# Designing a minibinder for an ATP synthase delta/epsilon domain

This site posed a mixed chemical problem: hydrophobic side chains lay exposed on β-strands, with charged residues among and around them. A binder had to cover the greasy surface while accommodating polar groups that would otherwise face water. The target was an ATP synthase F1 complex delta/epsilon subunit N-terminal domain-containing protein from unclassified Candidatus Saccharibacteria.

Target sequence: MDESETLLSVKIFSPREVYFDGKAQSISAKNDTGQFDILPLHHSFITLLSAGTVSVVQNKGKPKHVEIKKGLLRVKNNQAIVFLDV

Starting 91-residue binder: EKFIAFFGLNSGEAKEIIKLLKKFLKYFKKNKVSSENYKELLKIAVVFAVGLYYWFQNGDVDDEIEIDEEELDGLSKDELIEKLEEFLERQ

This is the structural model for those sequences.
């Protein structure tokens, strides 16, 4: 990565707790069209998430995985926010 | 607003989002969570609830539903909870 690395701001919430709040290289999830990835500078995007694994690839460290039954993802202005139903 | 234009939702998906937001509303009311992270989440939840309310009304002749997140920046957590409840209970 060059010195001007761009990362997503990722927040993953359920009604009861915060699952992730930080910077990431990508977030991956599943919706009704299948598996997809969100990278930095992605255009605005909103989708309902299907049952499966939400994965956050961090800049450093192991990927974070959250198993979900459903959720809602919003991407806007290099921010990804996930409302989970776990 | 532009959120509706990006949704690509059908009626069933919109109802599932409403159910999810109602679970969040119940939790927010019961616990009165003090974290500033939850205020940001509340604002986004309100935007979704308002957008889905107008989307279901289908009485708007404009293809875009105008919802401005910046109008919510001045609201307190309690005011955001009240707005969220107002629009979700109309469903």
């Amino acid at each position: 990565m060059d010195e001007s690395e761009t990362l997503l701001s990722v927040k993953i919430f359920s009604p009861r707790e915060v699952y992730f709040d930080g910077k990431a290289q990508s977030i991956s999830a599943k919706n009704d069209t299948g598996q997809f990835d969100i990278l930095p500078l992605h255009h605005s995007f909103i989708t309902l998430l299907s049952a499966g694994t939400v994965s956050v690839v961090q800049n450093k460290g192991k990927p974070k995985h959250v198993e979900i039954k459903k959720g809602l993802l919003r991407v806007k202005n290099n921010q990804a926010i996930v409302f989970l139903d776990v | 607003e532009k959120f509706i234009a990006f949704f690509g939702l059908n009626s069933g998906e919109a109802k599932e989002i409403i159910k999810l937001l109602k679970k969040f509303l119940k939790y927010f009311k019961k616990n009165k969570v003090s974290s500033e992270n939850y205020k940001e989440l509340l604002k986004i939840a309100v935007v979704f609830a308002v957008g889905l309310y107008y989307w279901f009304q289908n009485g708007d002749v404009d293809d875009e539903i105008e919802i401005d997140e910046e109008e919510l920046d001045g609201l307190s957590k309690d005011e955001l909870i009240e707005k969220l409840e107002e629009f979700l209970e109309r469903q």

All structures and binding outcomes here were computed predictions, not measurements. Each variant was made from, and compared with, the incumbent, meaning the best design so far.

## The surface around target F83

What L21→F/A45→L did, basically, was leave predicted binding about where it was. Binder position 21, in helix 1, traded target F83 for target L72, while position 45, in helix 2, stayed against F83. The extra bulk brought no evident benefit, and the starting design remained the incumbent.

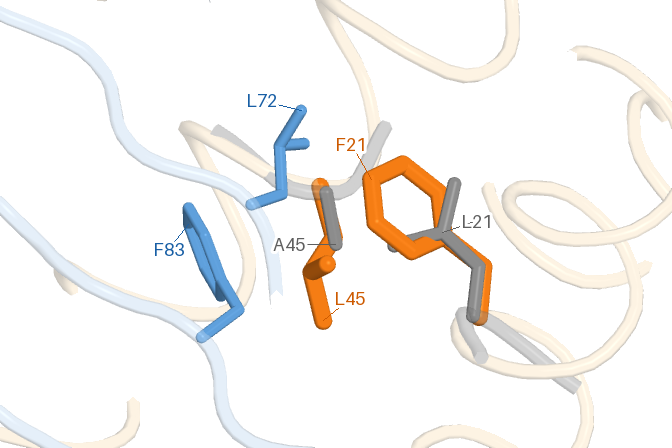
L21→F/A45→L near target L72 and F83, with old side chains gray, new ones orange and target residues blue. Each close-up shows one of several predicted models, with close polar atoms joined by dashes; the text goes by what most predictions agree on, which may be fewer bonds.

For the E16→D/F24→W/Y38→I variant, the modelled interface bound about the same. The shorter D16 lost the salt bridge to target K70. Binder F24 had lain against target S14, P15, F83 and L84, but tryptophan kept only F83, and position 38 stayed marginal. Why these losses cost so little was unclear.

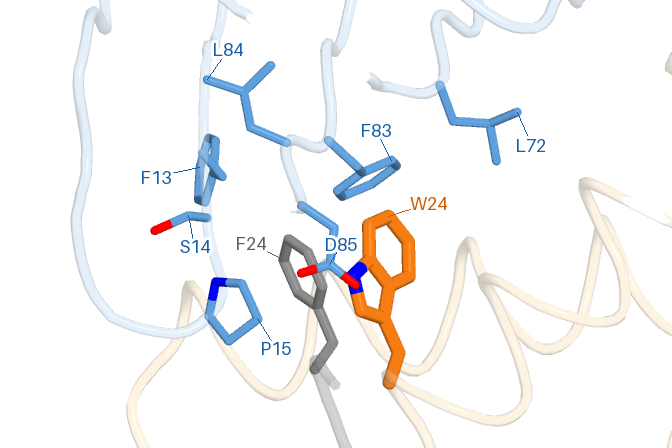
F24→W with target residues including S14, P15, F83 and L84.

Basically, F3→H/L21→I pushed predicted binding nowhere much. Binder loop residue 3 lost its faint contact with target K76, branched I21 let go of target F83, and the binder shifted. Neither original side chain seemed essential.

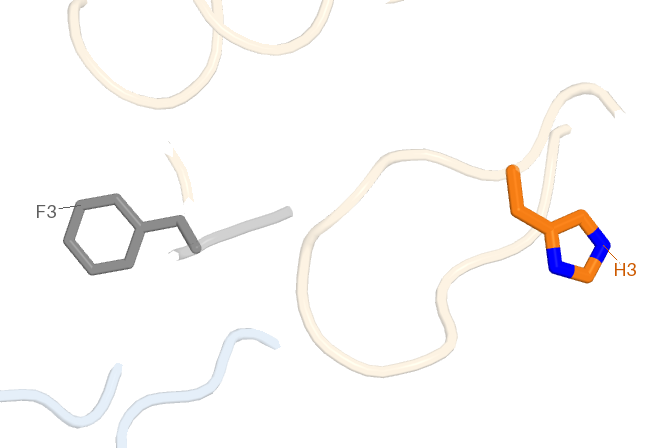
F3→H, with the old binder overlaid on the new placement and no target residue near enough to draw.

Predicted affinity after F24→W/F48→Y: about unchanged. W24 rested on target P15 and F83 and hydrogen-bonded to the L84 backbone. In binder helix 2, Y48 kept target I46 and L72, gave up R74 and F83, and bonded to the L73 backbone. New hydrogen bonds may have merely offset lost packing, and the mutations were dropped.

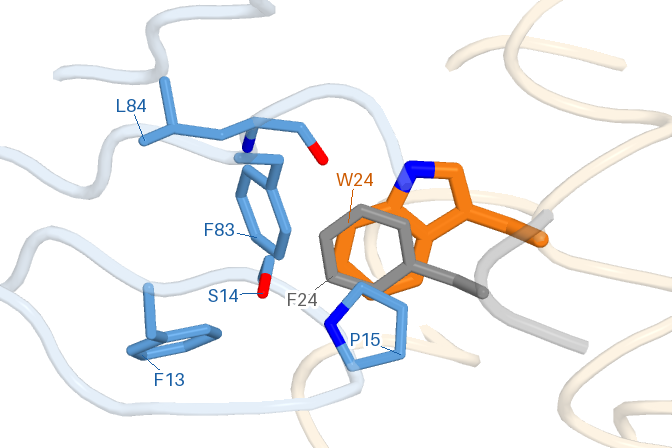
F24→W beside target P15, F83 and L84.

## The charged rim and target I46

L20→V/E69→Y in the binder weakened predicted binding, and no reliable complex emerged. L20 had lain against target G71 and D85, while E69, in helix 3, had formed salt bridges with target R74 and K76. Valine has less reach and tyrosine lacks the charge, so either could have been responsible.

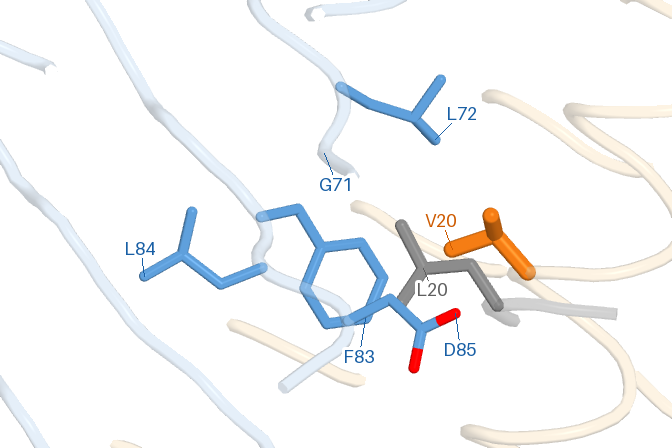
L20→V near target G71, L72, F83 and D85.

What Y38→T/E69→V did was reduce predicted binding, again leaving the binder's placement uncertain. Binder Y38 had only grazed the target around F13 and R16, which made the loss of E69's salt bridges the likelier cause.

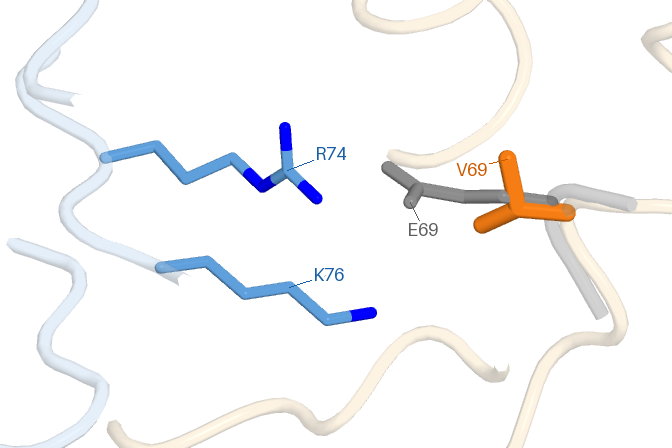
E69→V near target R74 and K76, with the variant overlaid on the earlier design's placement.

For the F7→I/F48→Y variant, the interface was expected to bind about as before. Binder loop residue 7 lost its hold on target I46, while Y48 hydrogen-bonded to the backbone of target T47 and L73. As earlier, tyrosine there exchanged packing for polar contacts without the design advancing.

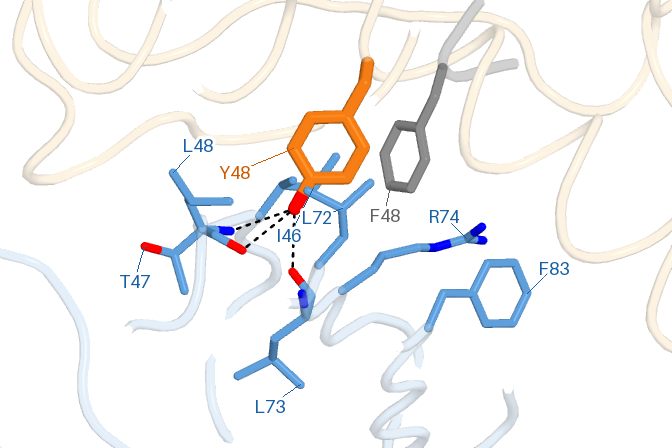
F48→Y with target residues including I46, T47, L72 and L73.

Basically, F6→Y/K23→Q/E69→R pushed predicted binding downward, with no dependable arrangement to inspect. Binder F6 had only skimmed target I46, but Q23 gave up the charge that paired with target D85, and R69 put a positive charge where target R74 and K76 had met a negative one. Repulsion was plausible, though unproven. The starting design was still the incumbent.

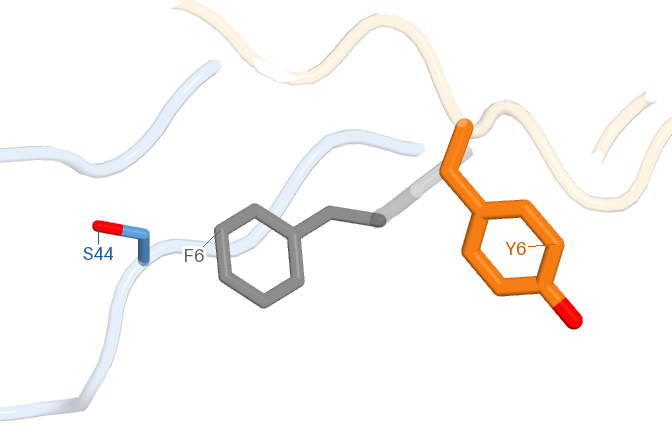
F6→Y near target S44, with the variant overlaid on the earlier design's placement.

## Where the helices cross the strands

Predicted affinity after Y38→E/F48→L: improved. E38 made no lasting contact, and binder L48 kept only target I46 from phenylalanine's partners, I46, L72, R74 and F83. The contacts did not explain the gain, although a smaller side chain may have let helix 2 settle more comfortably. This became the incumbent.

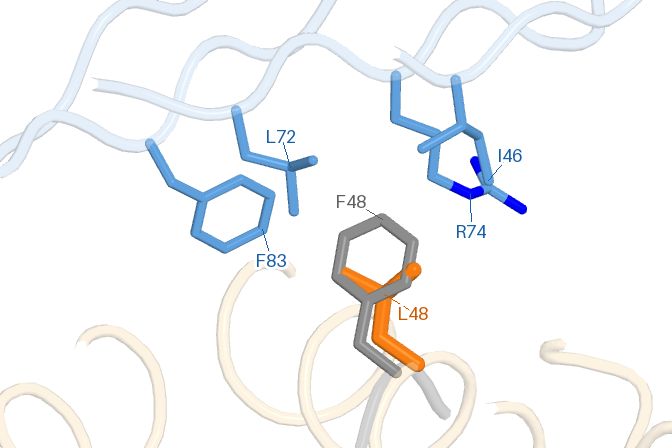
F48→L facing target I46, L72, R74 and F83.

E16→W/F24→V in the binder weakened predicted binding severely, and no trustworthy complex was found. The pair removed both the partner for target K70 and the ring covering target S14, P15 and F83. Since the earlier D16/W24-containing variant had tolerated losing that salt bridge, the missing ring or the bulk at 16 seemed the more probable cause.

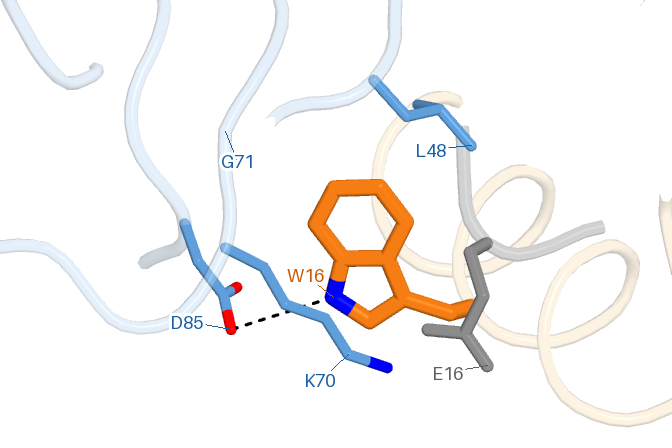
E16→W near target L48, K70, G71 and D85.

What F7→N/I44→N did was boost predicted binding. Binder position 7 went from brushing target I46 to brushing target S44. In helix 2, N44 retained isoleucine's packing against target I81 and F83, and turned a nonpolar contact with R74 into a hydrogen bond. A small amide plausibly suited this border between grease and charge, though it was not tested alone. Both mutations were kept.

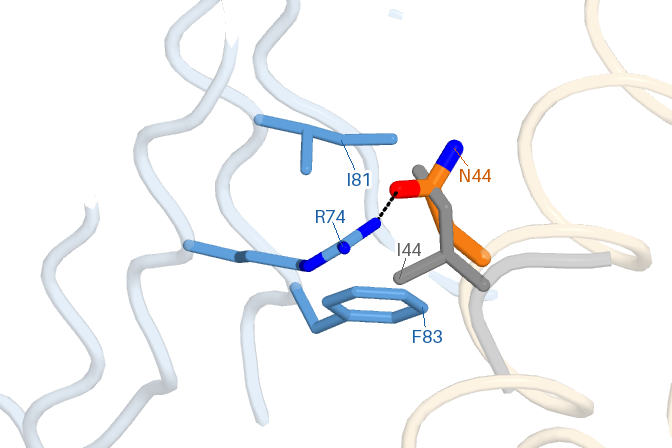
I44→N beside target R74, I81 and F83.

## Helix 1 and the N-terminal loop

For the L20→I/F24→Y/V61→L variant, the modelled interface bound better. Binder Y24 still covered target S14, P15 and F83, and now hydrogen-bonded to the backbone of target F13 and L84. I20 lost F83 but kept G71 and D85, and loop residue 61 stayed clear of the target. Adding a hydroxyl while preserving the ring was the most apparent explanation, but all three mutations entered the incumbent together.

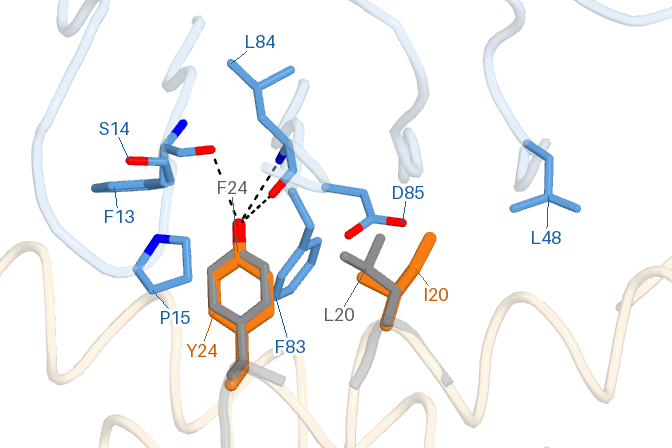
F24→Y and L20→I with target residues including F13, P15, F83, L84 and D85.

Basically, E1→D/E16→P pushed predicted binding downward. Binder D1 kept its backbone hydrogen bond to target K76 but no longer nestled against it. P16 still touched target L48 while losing the K70 salt bridge. Proline also lacks a backbone NH and may have strained helix 1.

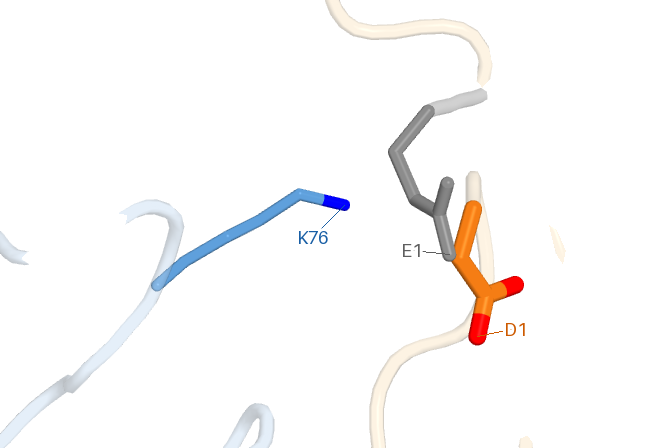
E1→D beside target K76.

Predicted affinity after E13→L/Y24→H/L41→M: reduced. Binder L13 removed a like-charge encounter with target D32, but hardly reached target L48, which glutamate had rested on. H24 kept the L84 backbone bond and lost the one to F13, while M41 matched leucine's contacts with target F13 and F83. Helix 1 had perhaps become less well anchored.

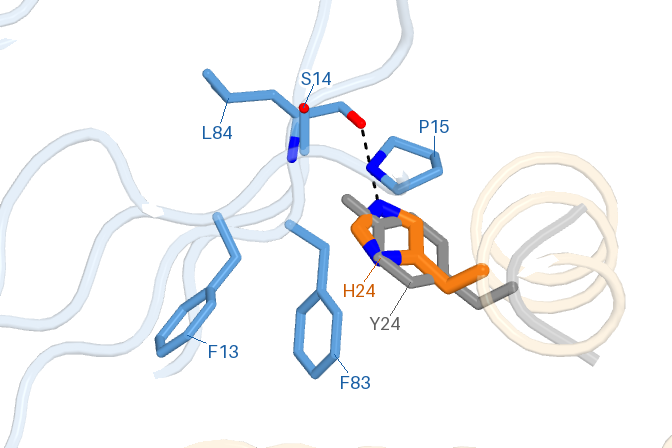
Y24→H among target F13, S14, P15, F83 and L84.

## The target F13 patch and the flanking loops

I4→K/F6→E/L41→F/V47→I in the binder left predicted binding roughly as it was. F41 extended leucine's coverage of target F13 and F83 to S14 and P15, and the binder shifted. However, binder residues 4 and 6 both released target I46, and position 47 remained peripheral. Gains and losses may have cancelled, and the incumbent stayed.

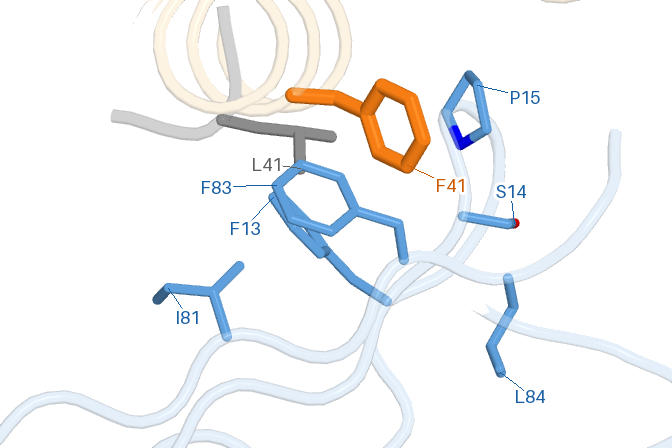
L41→F with target residues including F13, S14, P15 and F83.

What F3→G/E13→N/N37→Y did was lower predicted binding. Binder G3 lost a slight contact with target K76, and N13 stayed on target L48. In helix 2, Y37 lay against target F13 and V18 but forfeited asparagine's hydrogen bonds to target K11 and D21, suggesting that this edge preferred a compact polar group.

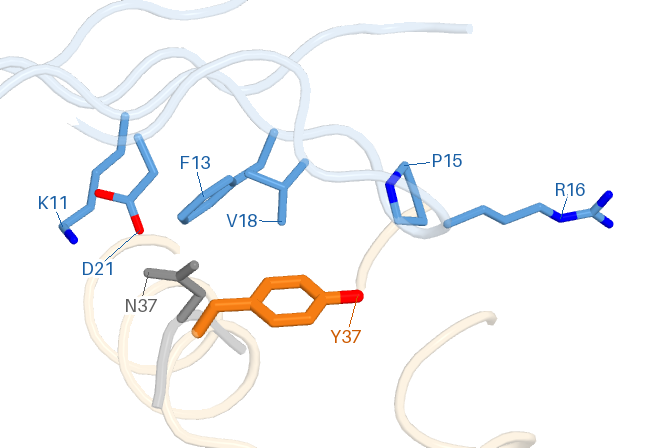
N37→Y with target residues including K11, F13, V18 and D21.

For the F6→E/E13→Q/L41→F/G51→M variant, the interface was predicted to bind better. Binder E6 again released target I46, and F41 again spread over target F13, S14, P15 and F83. Q13 kept target L48 without the charge conflict with D32. In helix 2, M51 reached target I46, R74 and K76, where glycine had made no steady contact. The binder shifted, bringing its Y27 onto target V86 and its F28 onto P15.

Since E6 and F41 had appeared in a neutral variant, Q13 and M51 were the natural suspects, with methionine's flexible chain suited to lying along arginine and lysine stems. Neither was isolated, and all four mutations were carried forward.

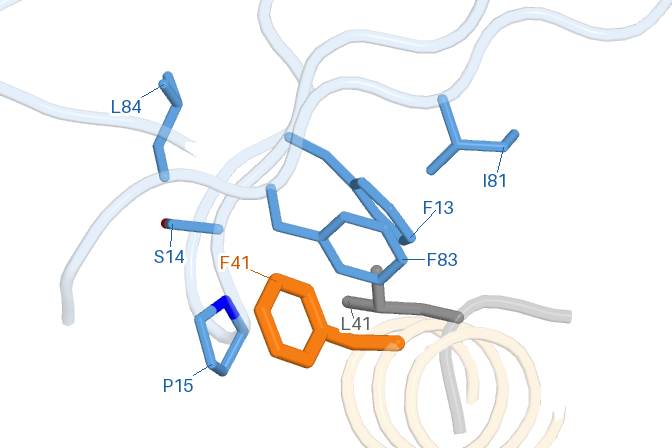
L41→F against target F13, S14, P15 and F83, with I81 and L84 also drawn.

Basically, F3→S/V33→K moved predicted binding very little. Neither binder loop position engaged the target before or after, which probably explained their tolerance of polar replacements. The incumbent stood.

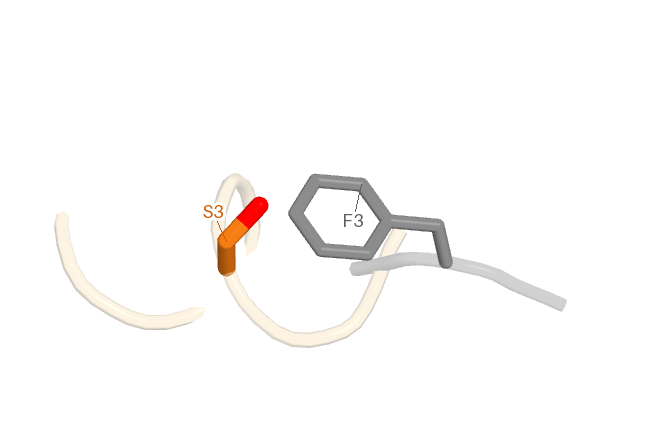
F3→S, with the old binder overlaid on the new placement and no target residue close enough to show.

Predicted affinity after L52→F/I65→V/E69→L: reduced. Binder F52 only skimmed target I46, where leucine had fitted snugly. V65 gained a backbone hydrogen bond to target K76, but binder I67 lost its contact there. E69 had by now only grazed target Q79, so broken salt bridges could not explain this loss. Poorer packing or a missing negative charge might have.

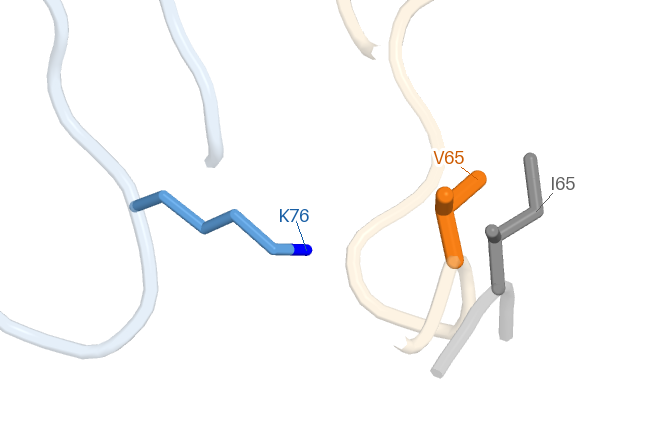
I65→V near target K76.

## The whole interface

The best design was the incumbent established by F6→E/E13→Q/L41→F/G51→M, which also carried Y38→E/F48→L, F7→N/I44→N and L20→I/F24→Y/V61→L. It was predicted to bind far better than the start, with a confidently modelled interface.

Final sequence: EKFIAENGLNSGQAKEIIKILKKYLKYFKKNKVSSENEKEFLKNAVVLAVMLYYWFQNGDLDDEIEIDEEELDGLSKDELIEKLEEFLERQ

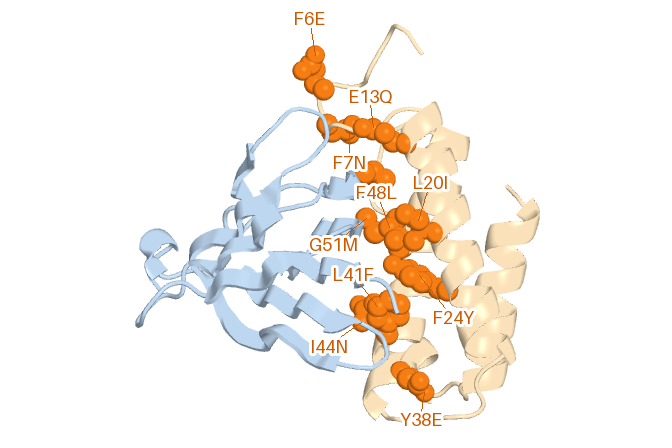
The final complex, with the target pale blue, the binder pale orange and side chains that differ from the start as orange spheres.

## What this target wants

Mutations always came in groups, so these preferences were inferences. The predictions favored aromatic rings over the target's F13, P15 and F83 region, supplied by binder Y24, Y27, F28 and F41. Around target I46 and L72, they favored aliphatic side chains: binder L9, L48, M51, L52 and L61 on the former, and I17 and I20 on the latter.

At the polar borders, they favored small amides at binder 37 and 44, the latter bonding to target R74, along with glutamine at 13 against target L48 and glutamate at 16 opposite target K70.

The predictions argued against valine or histidine at binder 24, tryptophan or proline at 16, and bulky rings at 37 or 52. Every variant that replaced binder E69 also fared worse, making it prudent to keep even after its salt bridges had gone.